Ranking antibody variants against a UPF0033 domain protein

Target, a UPF0033 domain-containing protein from Hyphomicrobiales: MASDPDIVDARGQKCPLPVLRMEKRLEALAPGARLVVLATDPIAKVDIPLHCRQNGHAVTFAQEAGVLRFEIVKNAG

Starting antibody Fv: VH: EVQLVQSGAEVKKPGSSVKVSCKASGGTSSSNIYSWVRQAPGQGLEWMGAIQVIEGKANYAQKFQGRVTITADESTSTAYMELSSLRSEDTAVYYCARNDGSGISFLYWGQGTLVTVSS VL: NFMLTQPHSVSESPGKTVTISCTRSSGDIAIFGAQWYQQRPGSAPTTVIYEGSNRPSGVPDRFSGSIDSSSNSASLTISGLKTEDEADYYCQSFETTYLEWIFGGGTKLTVL

Here is the predicted structure of the unmutated complex.
Amino acid sequence: MASDPDIVDARGQKCPLPVLRMEKRLEALAPGARLVVLATDPIAKVDIPLHCRQNGHAVTFAQEAGVLRFEIVKNAG
Amino acid sequence: EVQLVQSGAEVKKPGSSVKVSCKASGGTSSSNIYSWVRQAPGQGLEWMGAIQVIEGKANYAQKFQGRVTITADESTSTAYMELSSLRSEDTAVYYCARNDGSGISFLYWGQGTLVTVSS
Amino acid sequence: NFMLTQPHSVSESPGKTVTISCTRSSGDIAIFGAQWYQQRPGSAPTTVIYEGSNRPSGVPDRFSGSIDSSSNSASLTISGLKTEDEADYYCQSFETTYLEWIFGGGTKLTVL
């Protein structure tokens, strides 16, 4: 019933761990799937969007209370 | 403290290329982002591109896409910016800037490299 | 793309306080951040504020930065103005669609 996206909780982890964990999870998801990545490393503002752009994934992010929340839609193919 | 030292001034002819280096000393970090920023005479600061060193990935301002190449050598703590097909309007001071390894903000600046493009 | 709009110039007397504004045309400046750089004549820029309100080591506490989400703007405030504060000041913010570090046009501060 729930259509909640998968979540990769990478809070407290430093570059490159958040992007590597995102990559691994995305490999297991179908095209068009949604993924949320949580991060606290400010470098993720560059790493995650850059990876998404290079692979055609859509990405937006927000920040609240020091946590970056990336909302990703895997390349539809 | 991190210190960025850039290569010396250059005089170039239109149509040629220039490669400027930026060597970091002091401090340690595995998440370095080097940016290149230029300033034409009497003008403001203009971001050209950046490289995220640990990922080996560069990203360029749309204006410079196709003419600029930014690279880094992690073993020597040196970043490079190469600008090709030079024109007189590329005459500027070129600065490198770097984060402190924990954020994306420019915290350290090189001294600048004057590149003069003239016939 | 977005723009950062700064006043072209501001002036104020020694000992007084000046505020320089920087308005981001789209995207939430609080999320994307704002940085401030000082450039004295003939010198390289130096960072005086990063991530909205943080001072790098060595920057006097009379320099402060703030974010106003309602106007989507950043401000640099310099209290106790000194003649050495006369410089160009640039704001800068990050853009995620094209992954660019965008500068404002700069503000010339004159200390009279």

The site was mostly helical, with nonpolar P42, I43, V46, P49 and L50 interspersed with K45, D47, H51, R53 and Q54. A strand contributed the aromatic F61, and a loop contributed C15 and P16. Antibody residues are marked HC (heavy chain) or LC (light chain) and numbered sequentially along each chain; unmarked residues belong to the target. All structures and effects on binding were computed, not measured.

In round 1, HC G103T placed above the starting design in predicted binding. Like the glycine before it, this CDR-H3 threonine only grazed P42 and I43, but packing appeared elsewhere: HC I33 against I43, HC Q52 against D47 and HC N59 against L50. Threonine restricts the backbone more than glycine does, so it may have steadied the loop. This variant became the working design.

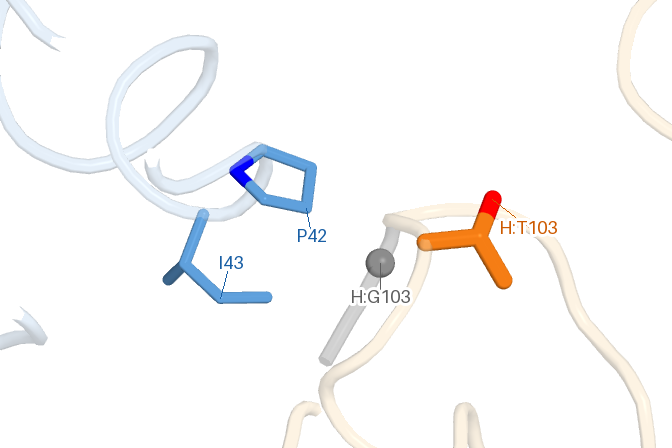
HC G103T near P42 and I43, with the old side chain gray, the new one orange and target residues blue. Throughout, dashed lines are the polar contacts of just the one model drawn; the description keeps to bonds found in a majority of the models.

Round 2 tried LC I31V, and the short version was likely no change in predicted binding. Valine, one carbon smaller, still rested against F61 from CDR-L1. The working design kept isoleucine.

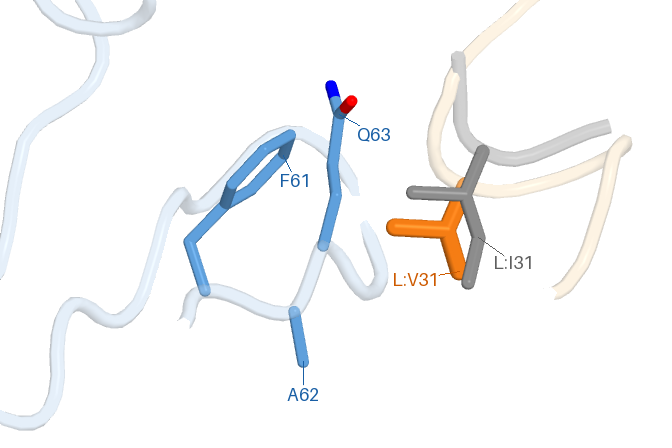
LC I31V with target F61, A62 and Q63.

When LC T97W was applied in round 3, modelled binding went down. The CDR-L3 threonine had only brushed R53, whereas tryptophan lay against V59 and T60. However, HC I33 lost I43 and HC N59 lost L50, suggesting that accommodating the large ring disturbed the heavy chain's fit. The mutation was dropped.

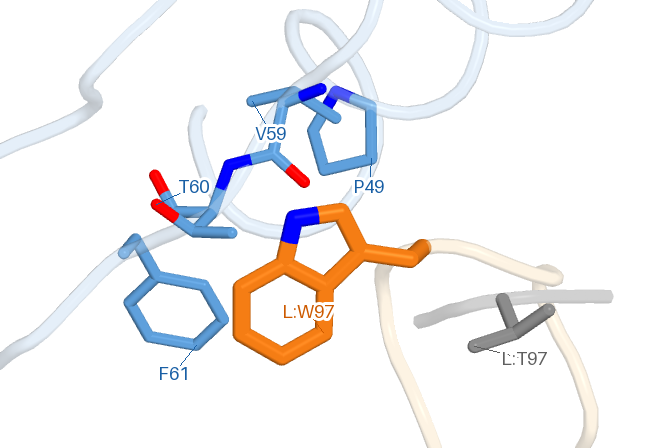
LC T97W with target P49, V59, T60 and F61.

The prediction for HC I33L in round 4 put it level with the working design. In CDR-H1, isoleucine had packed against I43 and V46, which leucine hardly reached. New contacts from HC Q52 to I43 and from HC E55 to C15 and P16 may have compensated. Isoleucine stayed.

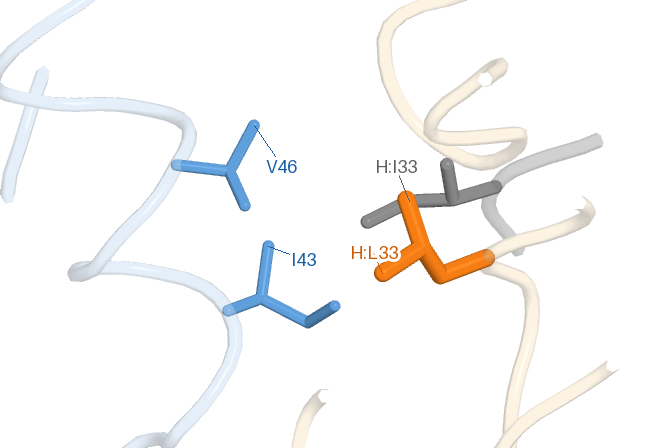
HC I33L with target I43 and V46.

Round 5 paired HC S31H with LC W101Y, and the forecast was far worse binding. The serine had sat against I43, and the CDR-L3 tryptophan had covered V46. The variant could not be placed reliably on the target, so it offered no new contacts to interpret. Crowding near I43 and poorer cover of V46 were both possible, and neither mutation was kept.

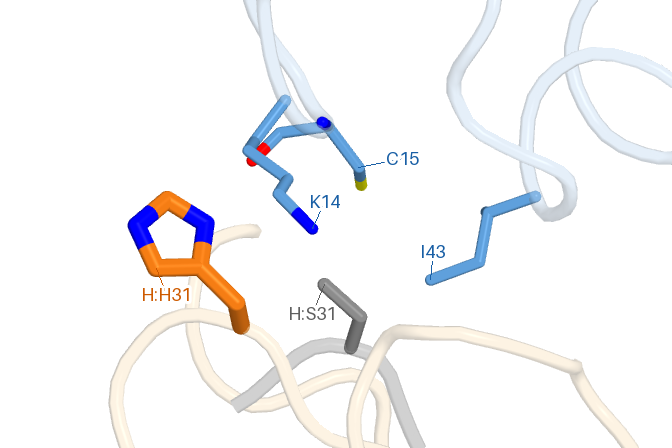
HC S31H with target K14, C15 and I43.

With HC A58L and LC F32L in round 6, expected binding fell. HC position 58 stayed peripheral, skimming Q54 as alanine and both L50 and Q54 as leucine. The LC leucine largely gave up the phenylalanine's contact with F61. HC Q52 also lost its hydrogen bond and packing with D47, and HC I33 lost V46, although HC E55 gained C15 and P16. Breaking up an aromatic pair may have mattered, but the mutations were not tested separately. Both were discarded.

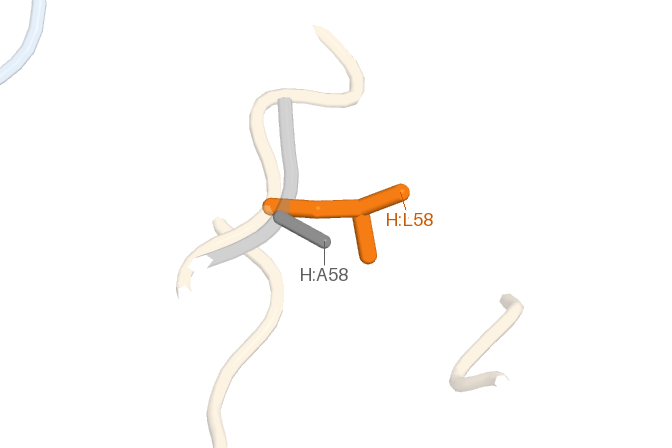
HC A58L, with no target residue near enough to be drawn.

In round 7, LC T97S ranked above the working design in computed binding. Where threonine had made only glancing contact with R53, serine formed a hydrogen bond to the backbone of V59. HC Q52 gained packing against V46, while HC I33 lost I43. Taken with the tryptophan result, this suggested that a small hydroxyl side chain fitted here better than a bulkier one. The mutation was carried forward.

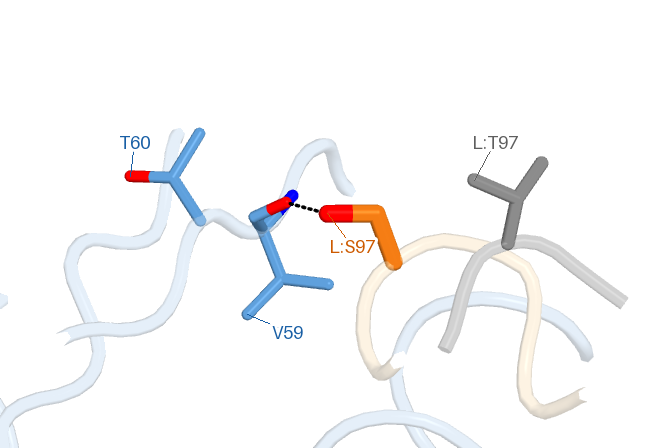
LC T97S with target V59 and T60.

For HC N59Q in round 8, the prediction came down to no real change. The longer CDR-H2 amide kept the hydrogen bond to R53 and added packing against it, a gain perhaps offset by the cost of ordering a more flexible side chain. Asparagine was retained.

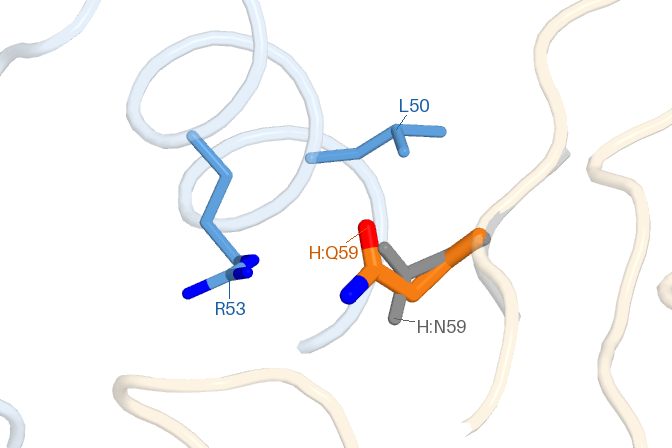
HC N59Q with target L50 and R53.

Applying HC T103M in round 9 lowered predicted binding. Methionine packed against P42, which threonine had only grazed, but HC S31 lost its contact with I43. Threonine had now outranked both glycine and methionine, so its compact, branched shape seemed more useful here than reach. It remained in place.

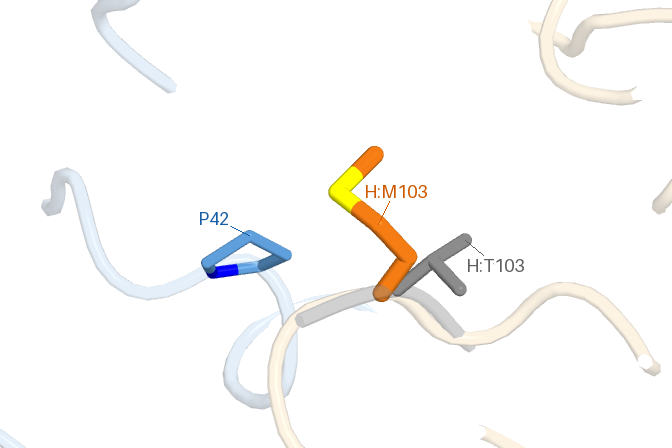
HC T103M with target P42.

Round 10 returned to LC I31V, which came out level with the working design in modelled binding. By now the isoleucine touched both F61 and A62. Valine held only F61, implying that the A62 contact added little, and it was not adopted.

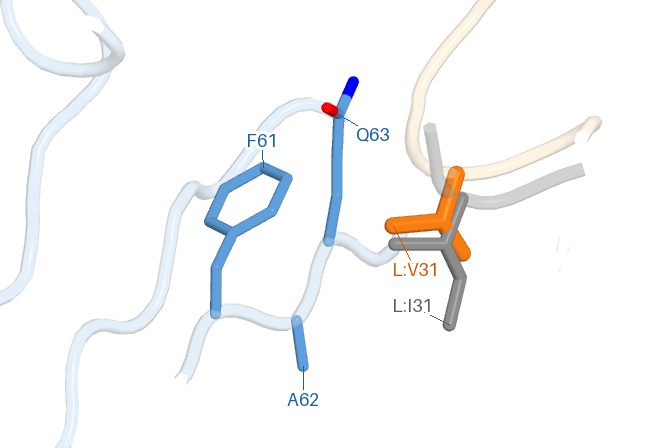
LC I31V beside target F61, A62 and Q63.

Round 11 combined HC S31F and HC E55G; in short, much weaker binding was predicted. Phenylalanine extended the serine's I43 contact to C15 and P16. Glycine removed a negative charge close to D47 but made no lasting contact, and HC Q52 lost V46. More packing and less repulsion would ordinarily help, so the contacts explained this large drop poorly. Glycine may have loosened CDR-H2, or the ring may have been too bulky. Neither was kept.

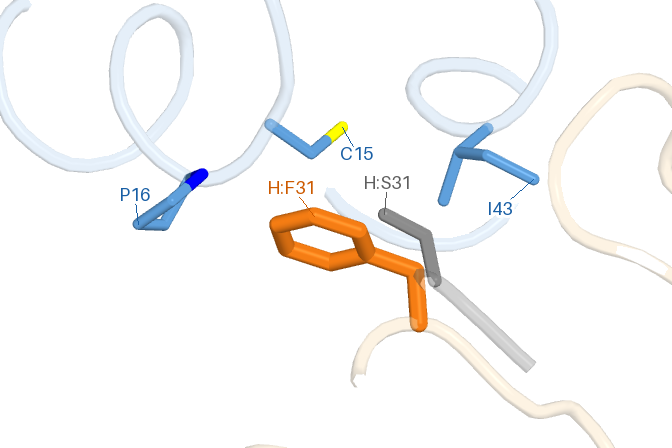
HC S31F with target C15, P16 and I43.

When HC Q52L and LC L99I were applied in round 12, predicted binding rose. The glutamine had touched V46 and hydrogen-bonded to D47, while its replacement simply packed against D47. At LC position 99, leucine's contacts with V46 and L50 gave way to isoleucine's with P49, L50 and R53. LC F94 picked up V46 and HC E55 packed against D47, while HC N59 lost its hydrogen bond to R53. A closer fit along the helix plausibly outweighed the lost hydrogen bonds, though neither mutation could be credited alone. Both entered the working design.

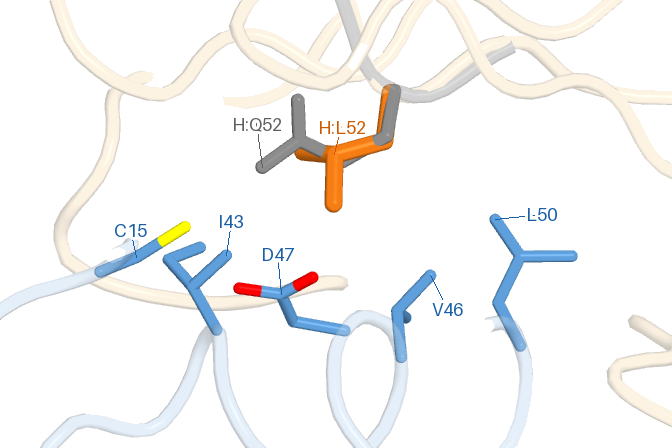
HC Q52L with target C15, I43, V46, D47 and L50.

In round 13, LC I31L with LC I99K placed far below the working design in computed binding. The leucine did not maintain the F61 contact, and the lysine left P49, L50 and R53 for L20 and E23 as the antibody took up a different position. A positive charge would plausibly be unwelcome on a nonpolar patch beside R53, although its effect was not isolated. Both mutations were set aside.

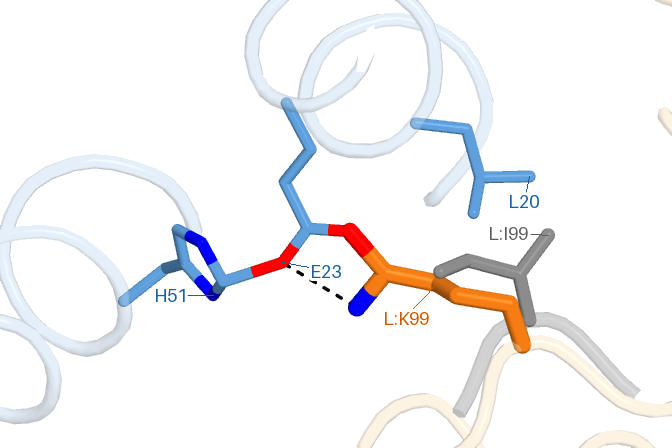
LC I99K with target L20, E23 and H51, the old binder overlaid on the new pose.

The verdict on HC I33V with LC T96I in round 14 was about the same predicted binding. Valine lost the isoleucine's hold on V46, but HC L52 gained a contact there and may have filled in. At LC position 96, isoleucine lay against P49 and F61 just as threonine had. The working design was unchanged.

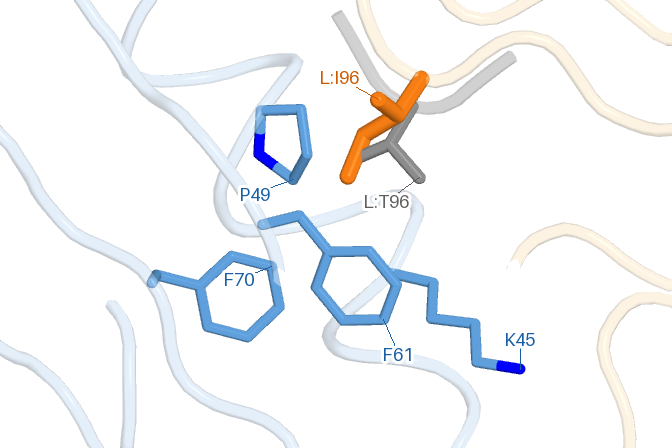
LC T96I with target K45, P49, F61 and F70.

With HC K57H in round 15, modelled binding declined. The CDR-H2 lysine had stretched along L50 and Q54 and hydrogen-bonded to H51. Histidine instead hydrogen-bonded to E23 and packed against E23 and K24 in a different binding arrangement. Its short ring probably could not reproduce lysine's long nonpolar stem and polar tip, and lysine stayed.

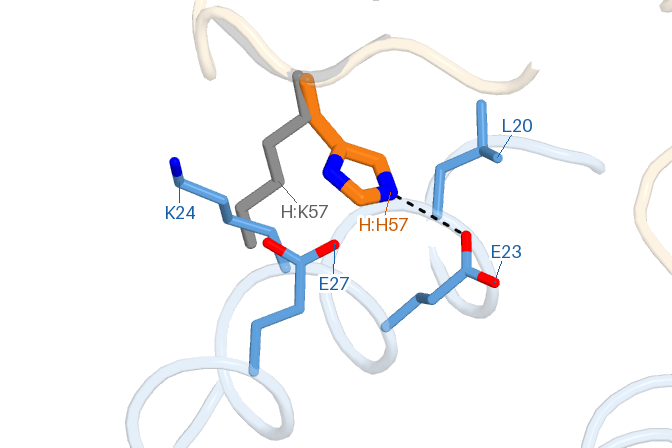
HC K57H with target L20, E23, K24 and E27, the old binder overlaid on the new pose.

In round 16, HC S102N with LC I99L ranked below the working design in predicted binding. Serine and asparagine alike scarcely met P42. The restored leucine returned to V46 and L50, giving up P49 and R53, and LC F94 lost V46, although HC N59 regained its hydrogen bond to R53. This reversal of contacts from round 12 hinted that isoleucine fitted better, but the asparagine could also have contributed. Neither mutation was carried forward.

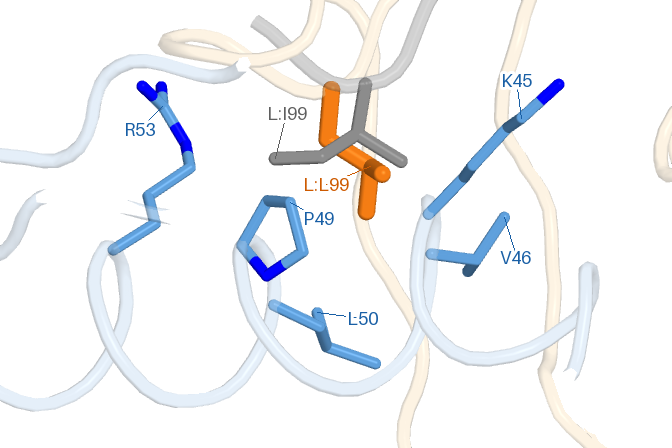
LC I99L with target K45, V46, P49, L50 and R53.

The best design overall was that of round 12, carrying HC Q52L, HC G103T, LC T97S and LC L99I. It was predicted to bind far better than the start, and its interface was modelled with confidence.

Final sequence: VH: EVQLVQSGAEVKKPGSSVKVSCKASGGTSSSNIYSWVRQAPGQGLEWMGAILVIEGKANYAQKFQGRVTITADESTSTAYMELSSLRSEDTAVYYCARNDGSTISFLYWGQGTLVTVSS VL: NFMLTQPHSVSESPGKTVTISCTRSSGDIAIFGAQWYQQRPGSAPTTVIYEGSNRPSGVPDRFSGSIDSSSNSASLTISGLKTEDEADYYCQSFETSYIEWIFGGGTKLTVL

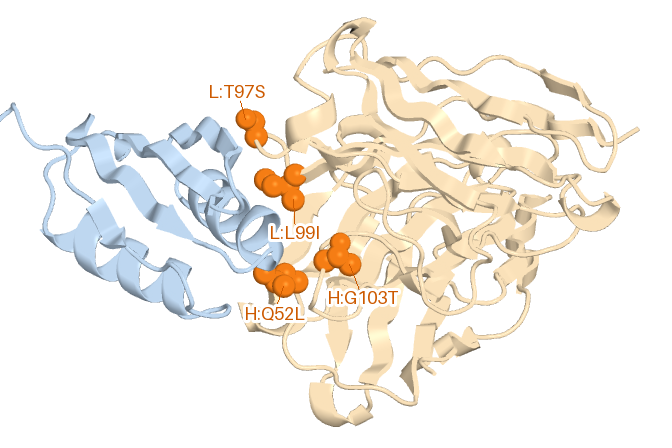
The final complex, with the target pale blue, the antibody pale orange and side chains that differ from the start as orange spheres.

The predictions favored nonpolar cover of the target's helical face: HC I104 over I43, K45 and V46; HC I33, LC F94 and LC W101 around V46; and LC I99 across P49, L50 and R53. Beside that face, F61 was held by aromatic LC F32, by LC T96 and by a branched aliphatic residue at LC position 31, where isoleucine and valine served equally. In CDR-H2, the favored design packed HC L52 against D47 and kept the long HC K57 reaching past L50 and Q54 to H51.

At the margins, the predictions preferred compact side chains: threonine at HC position 103 and serine at LC position 97, although neither was among the final design's steady contacts. They argued against bulk at those positions, even when it added contacts, and against histidine in place of HC K57. Paired mutations gave less certain warnings against rings at HC position 31, glycine at HC position 55, a positive charge at LC position 99, and shrinking the aromatic side chains that covered V46 and F61.